An exposed phenylalanine sits near the middle of the site on this target, a phosphopantetheine-binding protein from Streptomycetaceae. The binder is a 74-residue minibinder with three helices.

Target sequence: MSSSSAEENTLRALFAEVLELEPESVGLDDDFFNLGGHSQSAIQLVVRIRSRLGVKLSVGDVFAEPTASGLATRLTRAPKASPSIRRLPRGETTT

Starting binder: EKEKEKKKLRKIVEFIDSAIKNVKKIAEENAPDPEERKKLYRILYRAIYRKYKPEFEELDDLLDELDLEEILEE

The predicted pose of the binder on its target:
Amino acid sequence: MSSSSAEENTLRALFAEVLELEPESVGLDDDFFNLGGHSQSAIQLVVRIRSRLGVKLSVGDVFAEPTASGLATRLTRAPKASPSIRRLPRGETTT
Amino acid sequence: EKEKEKKKLRKIVEFIDSAIKNVKKIAEENAPDPEERKKLYRILYRAIYRKYKPEFEELDDLLDELDLEEILEE
């Protein structure tokens, strides 16, 4: 659970969930909006990422990096804190 | 006031949806080939991100303040 491929697969699953597609049909470089996404589904995606992964991602981040691979890279670089306050470092995670 | 915050959210959503429609229209008019169009989409989506950063930041703040179920209109 520590590799970028795990995060990429999680994002592919979330793309599929929000867009009502199968995860196998979501490629790593497929554009969220070209898969049928729009503002409502982009909000759903961000909300699920915050809820399930604890990462503060914005709808704007989806526009900047609209692919599962691009967003996964953003998740590994982004702080796991709220937008106004840094959270505790990764030393508290199980791995 | 939650009602005011919900109105702000809906206005930003409508604004973003309008921007997405605009990108698709521009891409279709300037890149009729589907493969060329994909490249143009990518450029234009990033331009929306850069141009409307304050609106995206406000949207992010609103998502923190509002009930997510109400936002999604489920």
């Amino acid at each position: 659970m520590s590799s970028s491929s795990a995060e990429e697969n999680t994002l592919r699953a979330l793309f599929a969930e929000v867009l009502e597609l199968e995860p196998e049909s979501v490629g790593l470089d497929d554009d969220f909006f070209n898969l049928g996404g729009h503002s409502q589904s982009a909000i759903q995606l961000v909300v699920r990422i915050r809820s399930r992964l604890g990462v503060k991602l914005s709808v704007g981040d989806v526009f900047a990096e609209p692919t599962a691979s691009g967003l996964a890279t953003r998740l590994t670089r982004a702080p796991k804190a709220s937008p106004s306050i840094r959270r505790l470092p990764r030393g508290e995670t199980t791995t | 006031e939650k009602e005011k915050e919900k109105k702000k959210l809906r206005k930003i959503v409508e604004f973003i949806d309008s921007a997405i429609k605009n990108v698709k229209k521009i891409a279709e008019e300037n890149a009729p080939d589907p493969e060329e169009r994909k490249k143009l989409y990518r450029i234009l989506y990033r331009a929306i991100y850069r141009k409307y950063k304050p609106e995206f930041e406000e949207l992010d703040d609103l998502l923190d303040e509002l009930d997510l179920e109400e936002i999604l209109e489920e």

All structures and binding changes here are computational predictions, not observations.

## Candidate 1: R46F+F56N+D60W

On binder helix 2, R46 hydrogen-bonds to the backbone of target A64 and pairs with E65. Binder F56 rests on target V59, G60 and F63, while binder D60 pairs with target R50 and touches S58. Relative to the starting design, predicted binding deteriorates sharply, and the mutations are dropped. No reliable pose emerges. Losing aromatic packing and charge pairing together could explain this, but the effects cannot be separated.

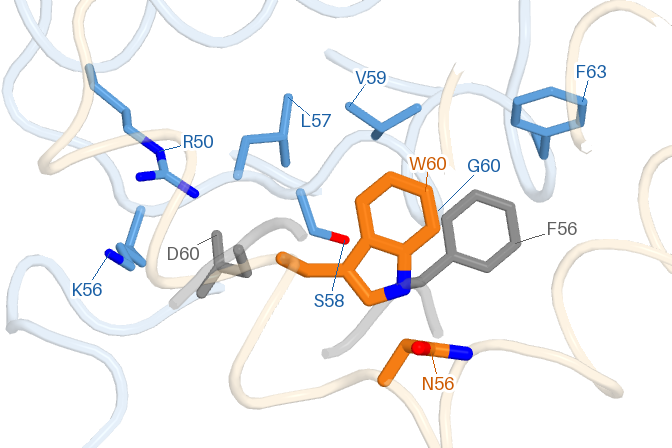
D60W and F56N overlaid on the earlier pose near target R50, V59 and F63, with old side chains gray, new ones orange and target residues blue. Only one of the repeated predictions is pictured each time, with dashes for its possible hydrogen bonds; some don't hold up in repeat predictions, and the text doesn't count them.

## Candidate 2: I20L

I20, on binder helix 1, lies against target F33, H38 and F63. Compared with the starting design, I20L produces equivalent predicted binding and is not kept. Leucine reaches the same residues, suggesting that this aromatic patch accepts either shape.

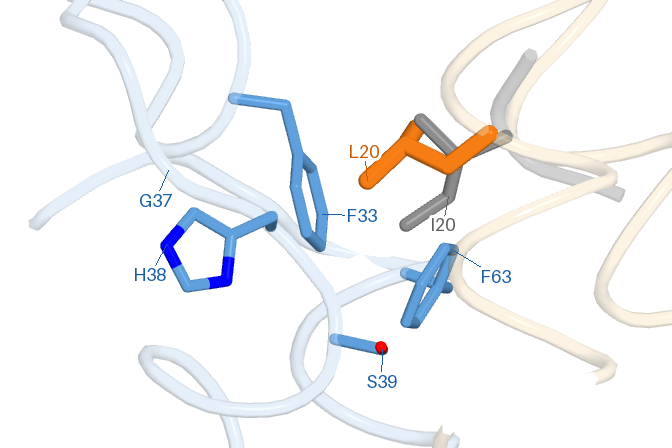
I20L beside target F33, H38 and F63.

## Candidate 3: I20V+Y45R+I71K

Binder I20 again meets the aromatic patch, Y45 on helix 2 covers target D31, F33 and F63, and I71 on helix 3 grazes target I43. The variant keeps its predicted affinity and is set aside. V20 reaches only target F63, and K71 finds no stable partner. R45 still lies on target F33 and F63 and adds a salt bridge to D31, perhaps offsetting contacts lost elsewhere.

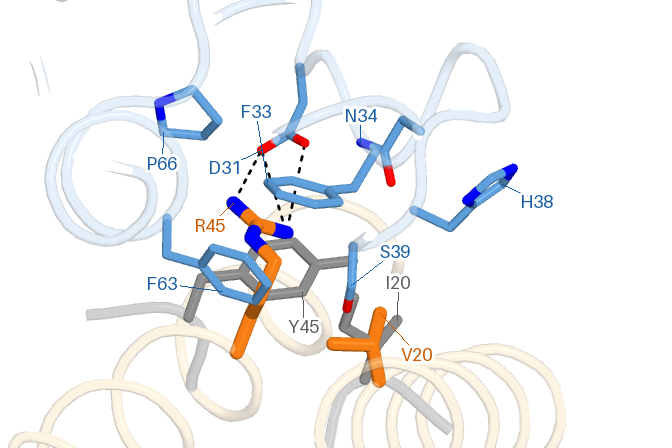
Y45R and I20V near target D31, F33 and F63.

## Candidate 4: Y41R

Y41, on binder helix 2, leans on target N34. With Y41R applied, binding is predicted to be enhanced, and this becomes the best design so far. Arginine retains that contact and forms a salt bridge with target D31, while neighbouring binder R42 pairs with target E65. A flexible, polar side chain may suit this polar edge better than a ring.

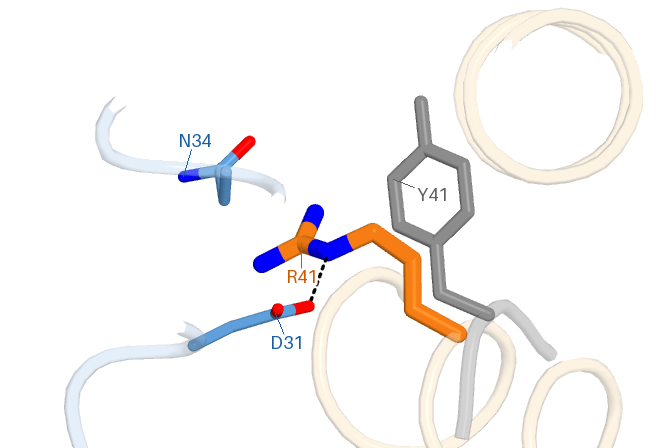
Y41R beside target D31 and N34.

## Candidate 5: Y49F+L59K+L68F

On binder helix 2, Y49 covers target G60 and A64, and L59 touches target V59. L68, on binder helix 3, has no lasting contact. Relative to the best design so far, predicted binding falls steeply, and the set is discarded. The model finds no dependable pose. Placing lysine's charge against a valine is a plausible cause, though no mutation is isolated.

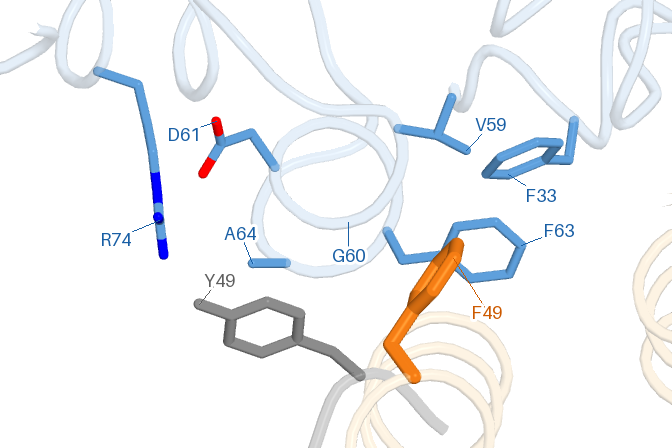
Y49F overlaid on the earlier pose near target G60, F63 and A64.

## Candidate 6: L63I

L63, on binder helix 2, only brushes target I43. L63I gives modelled binding equivalent to the best design so far and is not retained. Isoleucine sits more fully against that residue, but exchanging these similar hydrophobic side chains apparently adds little.

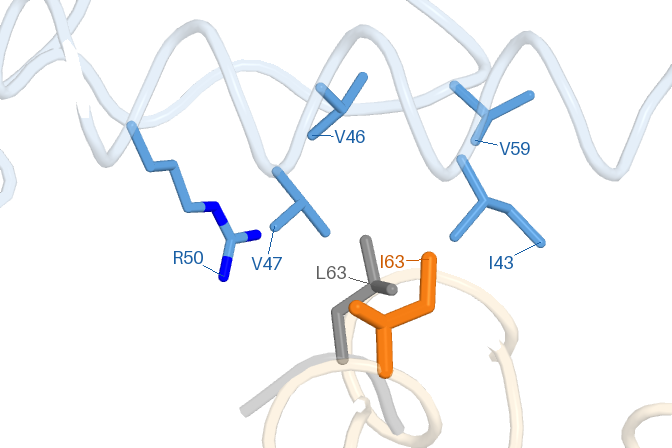
L63I near target I43, V47 and R50.

## Candidate 7: R46L+Y49D+D64E

Along binder helix 2, R46 touches target A64, Y49 covers target G60 and A64, and D64 pairs with target R50 and K56. The variant loses predicted affinity and is dropped. L46 keeps its contact, but D49 no longer reaches target A64, and E64 pairs only with target K56. Replacing a broad ring with a small acid on nonpolar surface may be costly, as may the lost salt bridge.

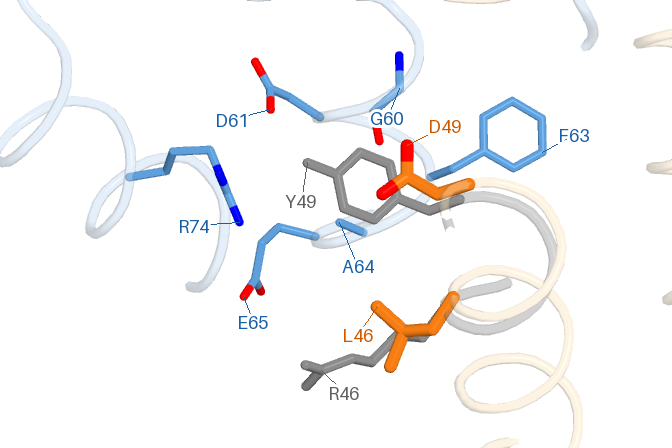
Y49D and R46L near target G60, A64 and E65.

## Candidate 8: K2H+L66F+E73A

Binder K2 on helix 1, L66 in a loop and E73 on helix 3 have no persistent target contacts. With these mutations, predicted binding is maintained, and none is carried forward. The replacements also stay off the interface, which probably explains the result.

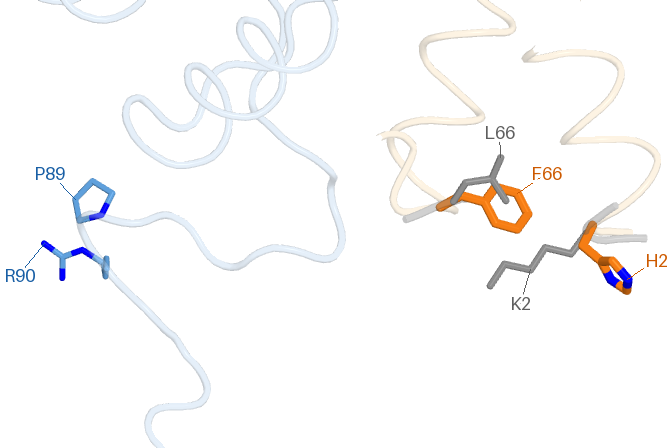
K2H and L66F with target P89 and R90.

## Candidate 9: V13A+I16L+R42M

On binder helix 1, V13 touches target S39, and I16 touches target S39 and F63. R42, on binder helix 2, pairs with target E65 and rests on P66. Predicted binding improves, making this the best design so far. A13 hydrogen-bonds through its backbone to target S39, L16 keeps target F63, and M42 lies across target D31 and P66. Binder L9 also gains target I43, and binder Y45 hydrogen-bonds to target D31. Better overall seating may outweigh the lost salt bridge, but the credit cannot be divided.

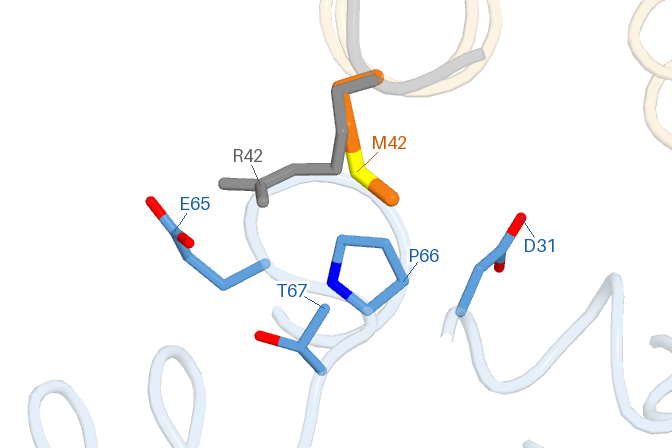
R42M near target D31, E65 and P66.

## Candidate 10: K8R+L63I+E69I

Binder K8, on helix 1, makes no lasting contact, L63 rests on target I43, and E69, on helix 3, skims target R87. Compared with the best design so far, this set produces equivalent predicted binding and is left behind. R8 remains unengaged and I63 keeps its partner. I69 reaches target V47, an extra hydrophobic contact with no evident benefit.

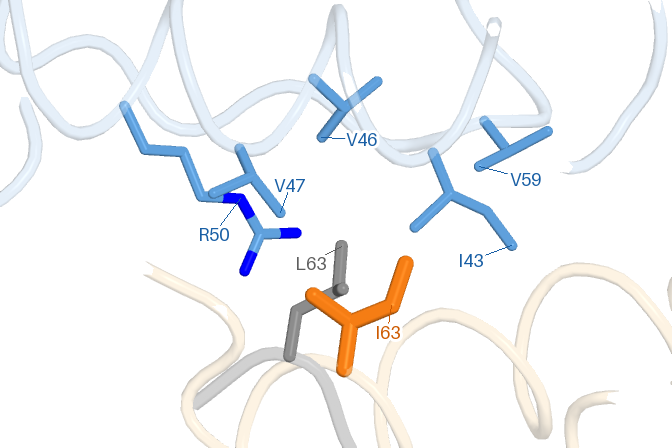
L63I near target I43, V46 and V47.

## Candidate 11: A13L+D60T+L68M

The backbone of binder A13 bonds to target S39, binder D60 touches target S58, and binder L68 meets target V47. The variant holds its computed affinity and is not adopted. L13 preserves the bond and adds packing on target S39 and I43, so position 13 apparently need not be small. T60 only grazes the target, while M68 and L9 lose their contacts, possibly cancelling any gain.

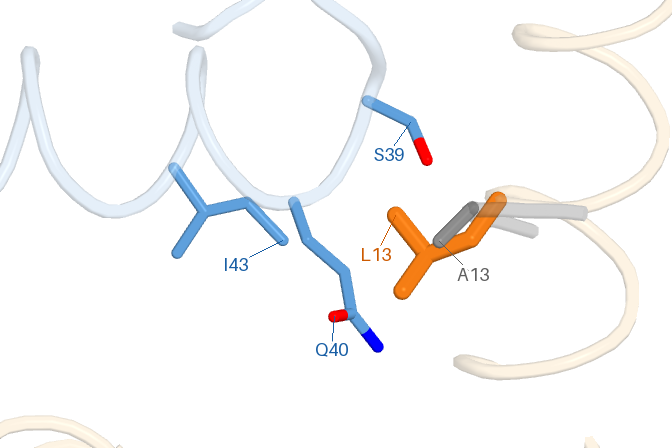
A13L beside target S39, Q40 and I43.

## Candidate 12: R41E

Binder R41 pairs with target D31 and touches N34. With R41E applied, binding is expected to be maintained, and arginine stays. Glutamate brings a like charge near target D31 but hydrogen-bonds to N34, while binder K38, M42 and Y45 lose contacts with the target's D29 and D31. The contacts do not explain this tolerance well. The earlier gain here may reflect a flexible polar side chain more than a positive charge.

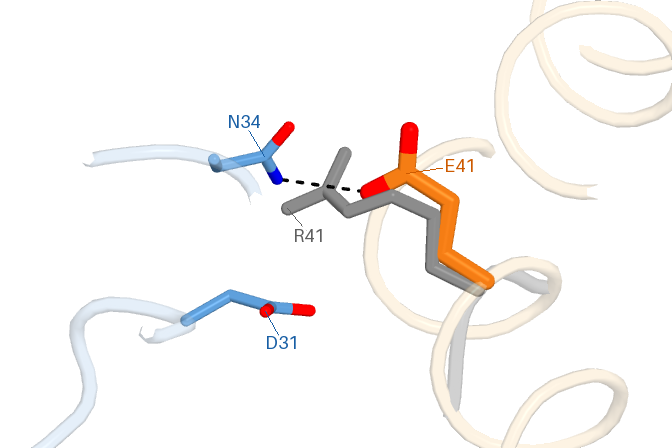
R41E beside target D31 and N34.

## Candidate 13: Y45F+L63I+L68F

Binder Y45 hydrogen-bonds to target D31 and covers D31, F33, F63 and P66. Binder L63 and L68 touch target I43 and V47, respectively. Predicted binding persists unchanged, and the set is not kept. F45 retains target F33 and F63, I63 keeps its contact, and F68 spans target I43 and V47. The tyrosine hydroxyl seems dispensable, unless the added packing compensates.

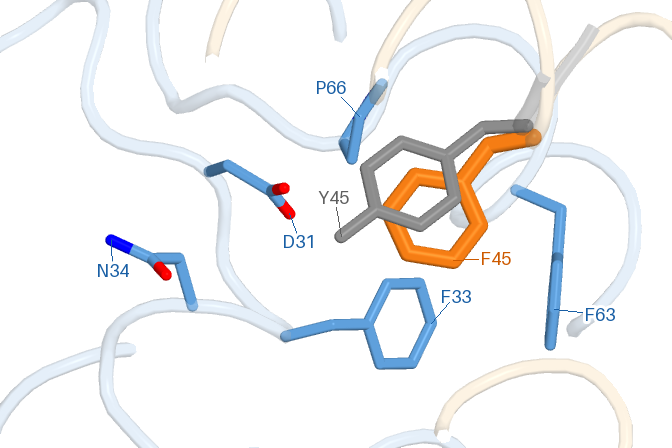
Y45F near target D31, F33 and F63.

## Candidate 14: K4A+I20L+E74Q

Binder K4, on helix 1, and the terminal E74 have no stable contacts, while I20 meets target F33, H38 and F63. These mutations produce tighter predicted binding and give the best design so far. A4 stays unengaged, L20 keeps the same partners, and Q74 brushes target Q40 and Q44. Binder L72 gains target R48, and binder D17 adds a backbone hydrogen bond to target S39. I20L alone was neutral earlier, so the gain may come from the chain ends or the combination.

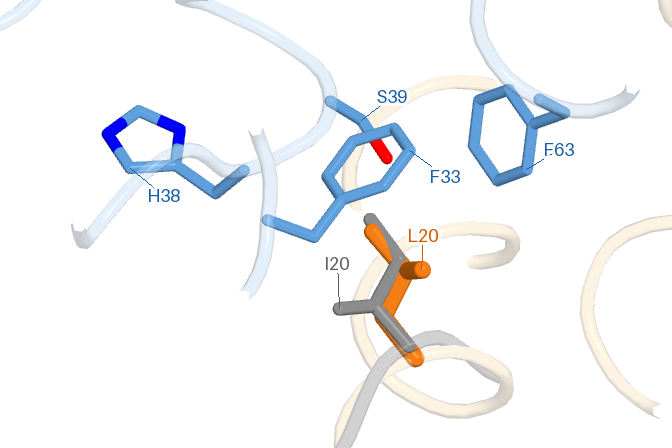
I20L among target F33, H38, S39 and F63.

## Candidate 15: K38L+F56H+I71K

K38, on binder helix 2, hydrogen-bonds to the backbone of target D29, and binder F56 covers target V59, G60 and F63. Binder I71 rests on target V47 and bonds through its backbone to Q44. The variant loses a great deal of predicted affinity and is discarded. L38 makes only glancing contact, H56 loses target V59, and K71 disengages. I71K was tolerated in candidate 3, when that position was hardly involved. Both substitutions of F56 accompany large losses, suggesting a need for its nonpolar ring, although neither was made alone.

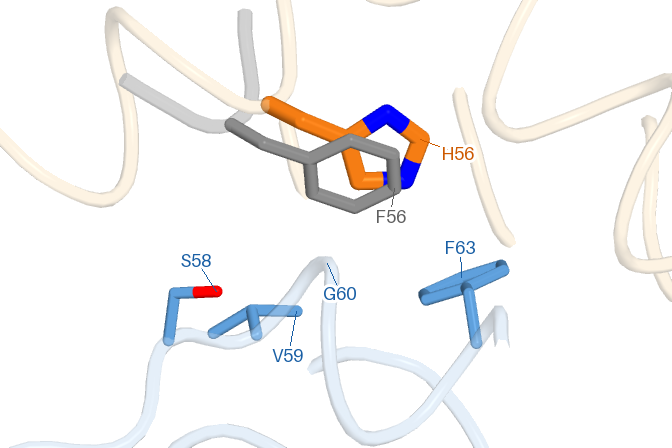
F56H near target V59, G60 and F63.

## Candidate 16: L72Y

L72, on binder helix 3, lies against target V47 and R48. With L72Y applied, predicted binding is maintained, and leucine stays. Tyrosine exchanges that packing for a hydrogen bond to target R48, apparently an even trade.

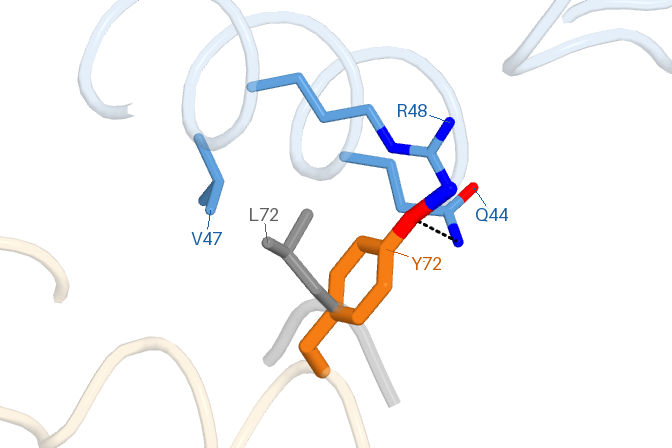
L72Y near target Q44, V47 and R48.

## The resulting design

Candidate 14 is the overall best, carrying K4A+V13A+I16L+I20L+Y41R+R42M+E74Q. It is predicted to bind far better than the start, with a confidently modelled interface.

Final binder: EKEAEKKKLRKIAEFLDSALKNVKKIAEENAPDPEERKKLRMILYRAIYRKYKPEFEELDDLLDELDLEEILEQ

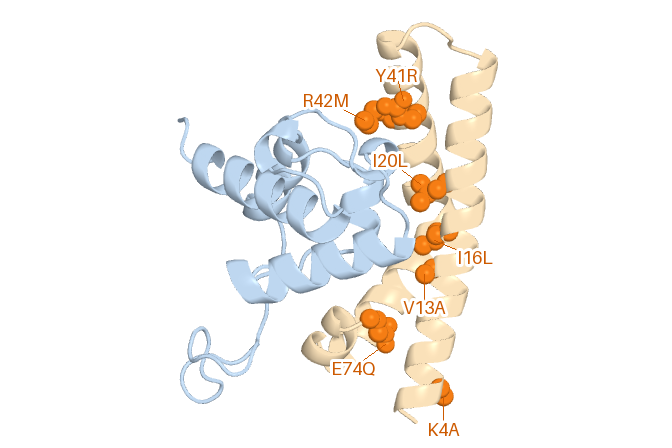
The final complex, with the target pale blue, the binder pale orange and side chains that differ from the start as orange spheres.

## What this target wants

The predictions favor a hydrophobic centre, with binder L16, L20, I48 and F56 around target F63. Beside it, they favor an aromatic ring at binder 49 over target G60 and A64, and a nonpolar side chain at binder 59 against target V59. Binder L9, L68, I71 and L72 extend the packing onto target I43 and V47, with latitude at positions 63, 68 and 72.

Polar contacts frame this centre. Binder D17 and the backbone of A13 engage target S39, binder K38 reaches target D29, and binder D64 pairs with target R50 and K56. Near target D31 and N34, the predictions favor a flexible polar residue at binder 41, apparently of either charge. Methionine fits at binder 42, and binder 45 accepts tyrosine, phenylalanine or arginine against target F33.

The predictions argue against polar or charged replacements at binder 49, 56 and 59, and counsel caution about disturbing K38 and D64. These warnings all come from combined mutations, so the cost of each remains uncertain.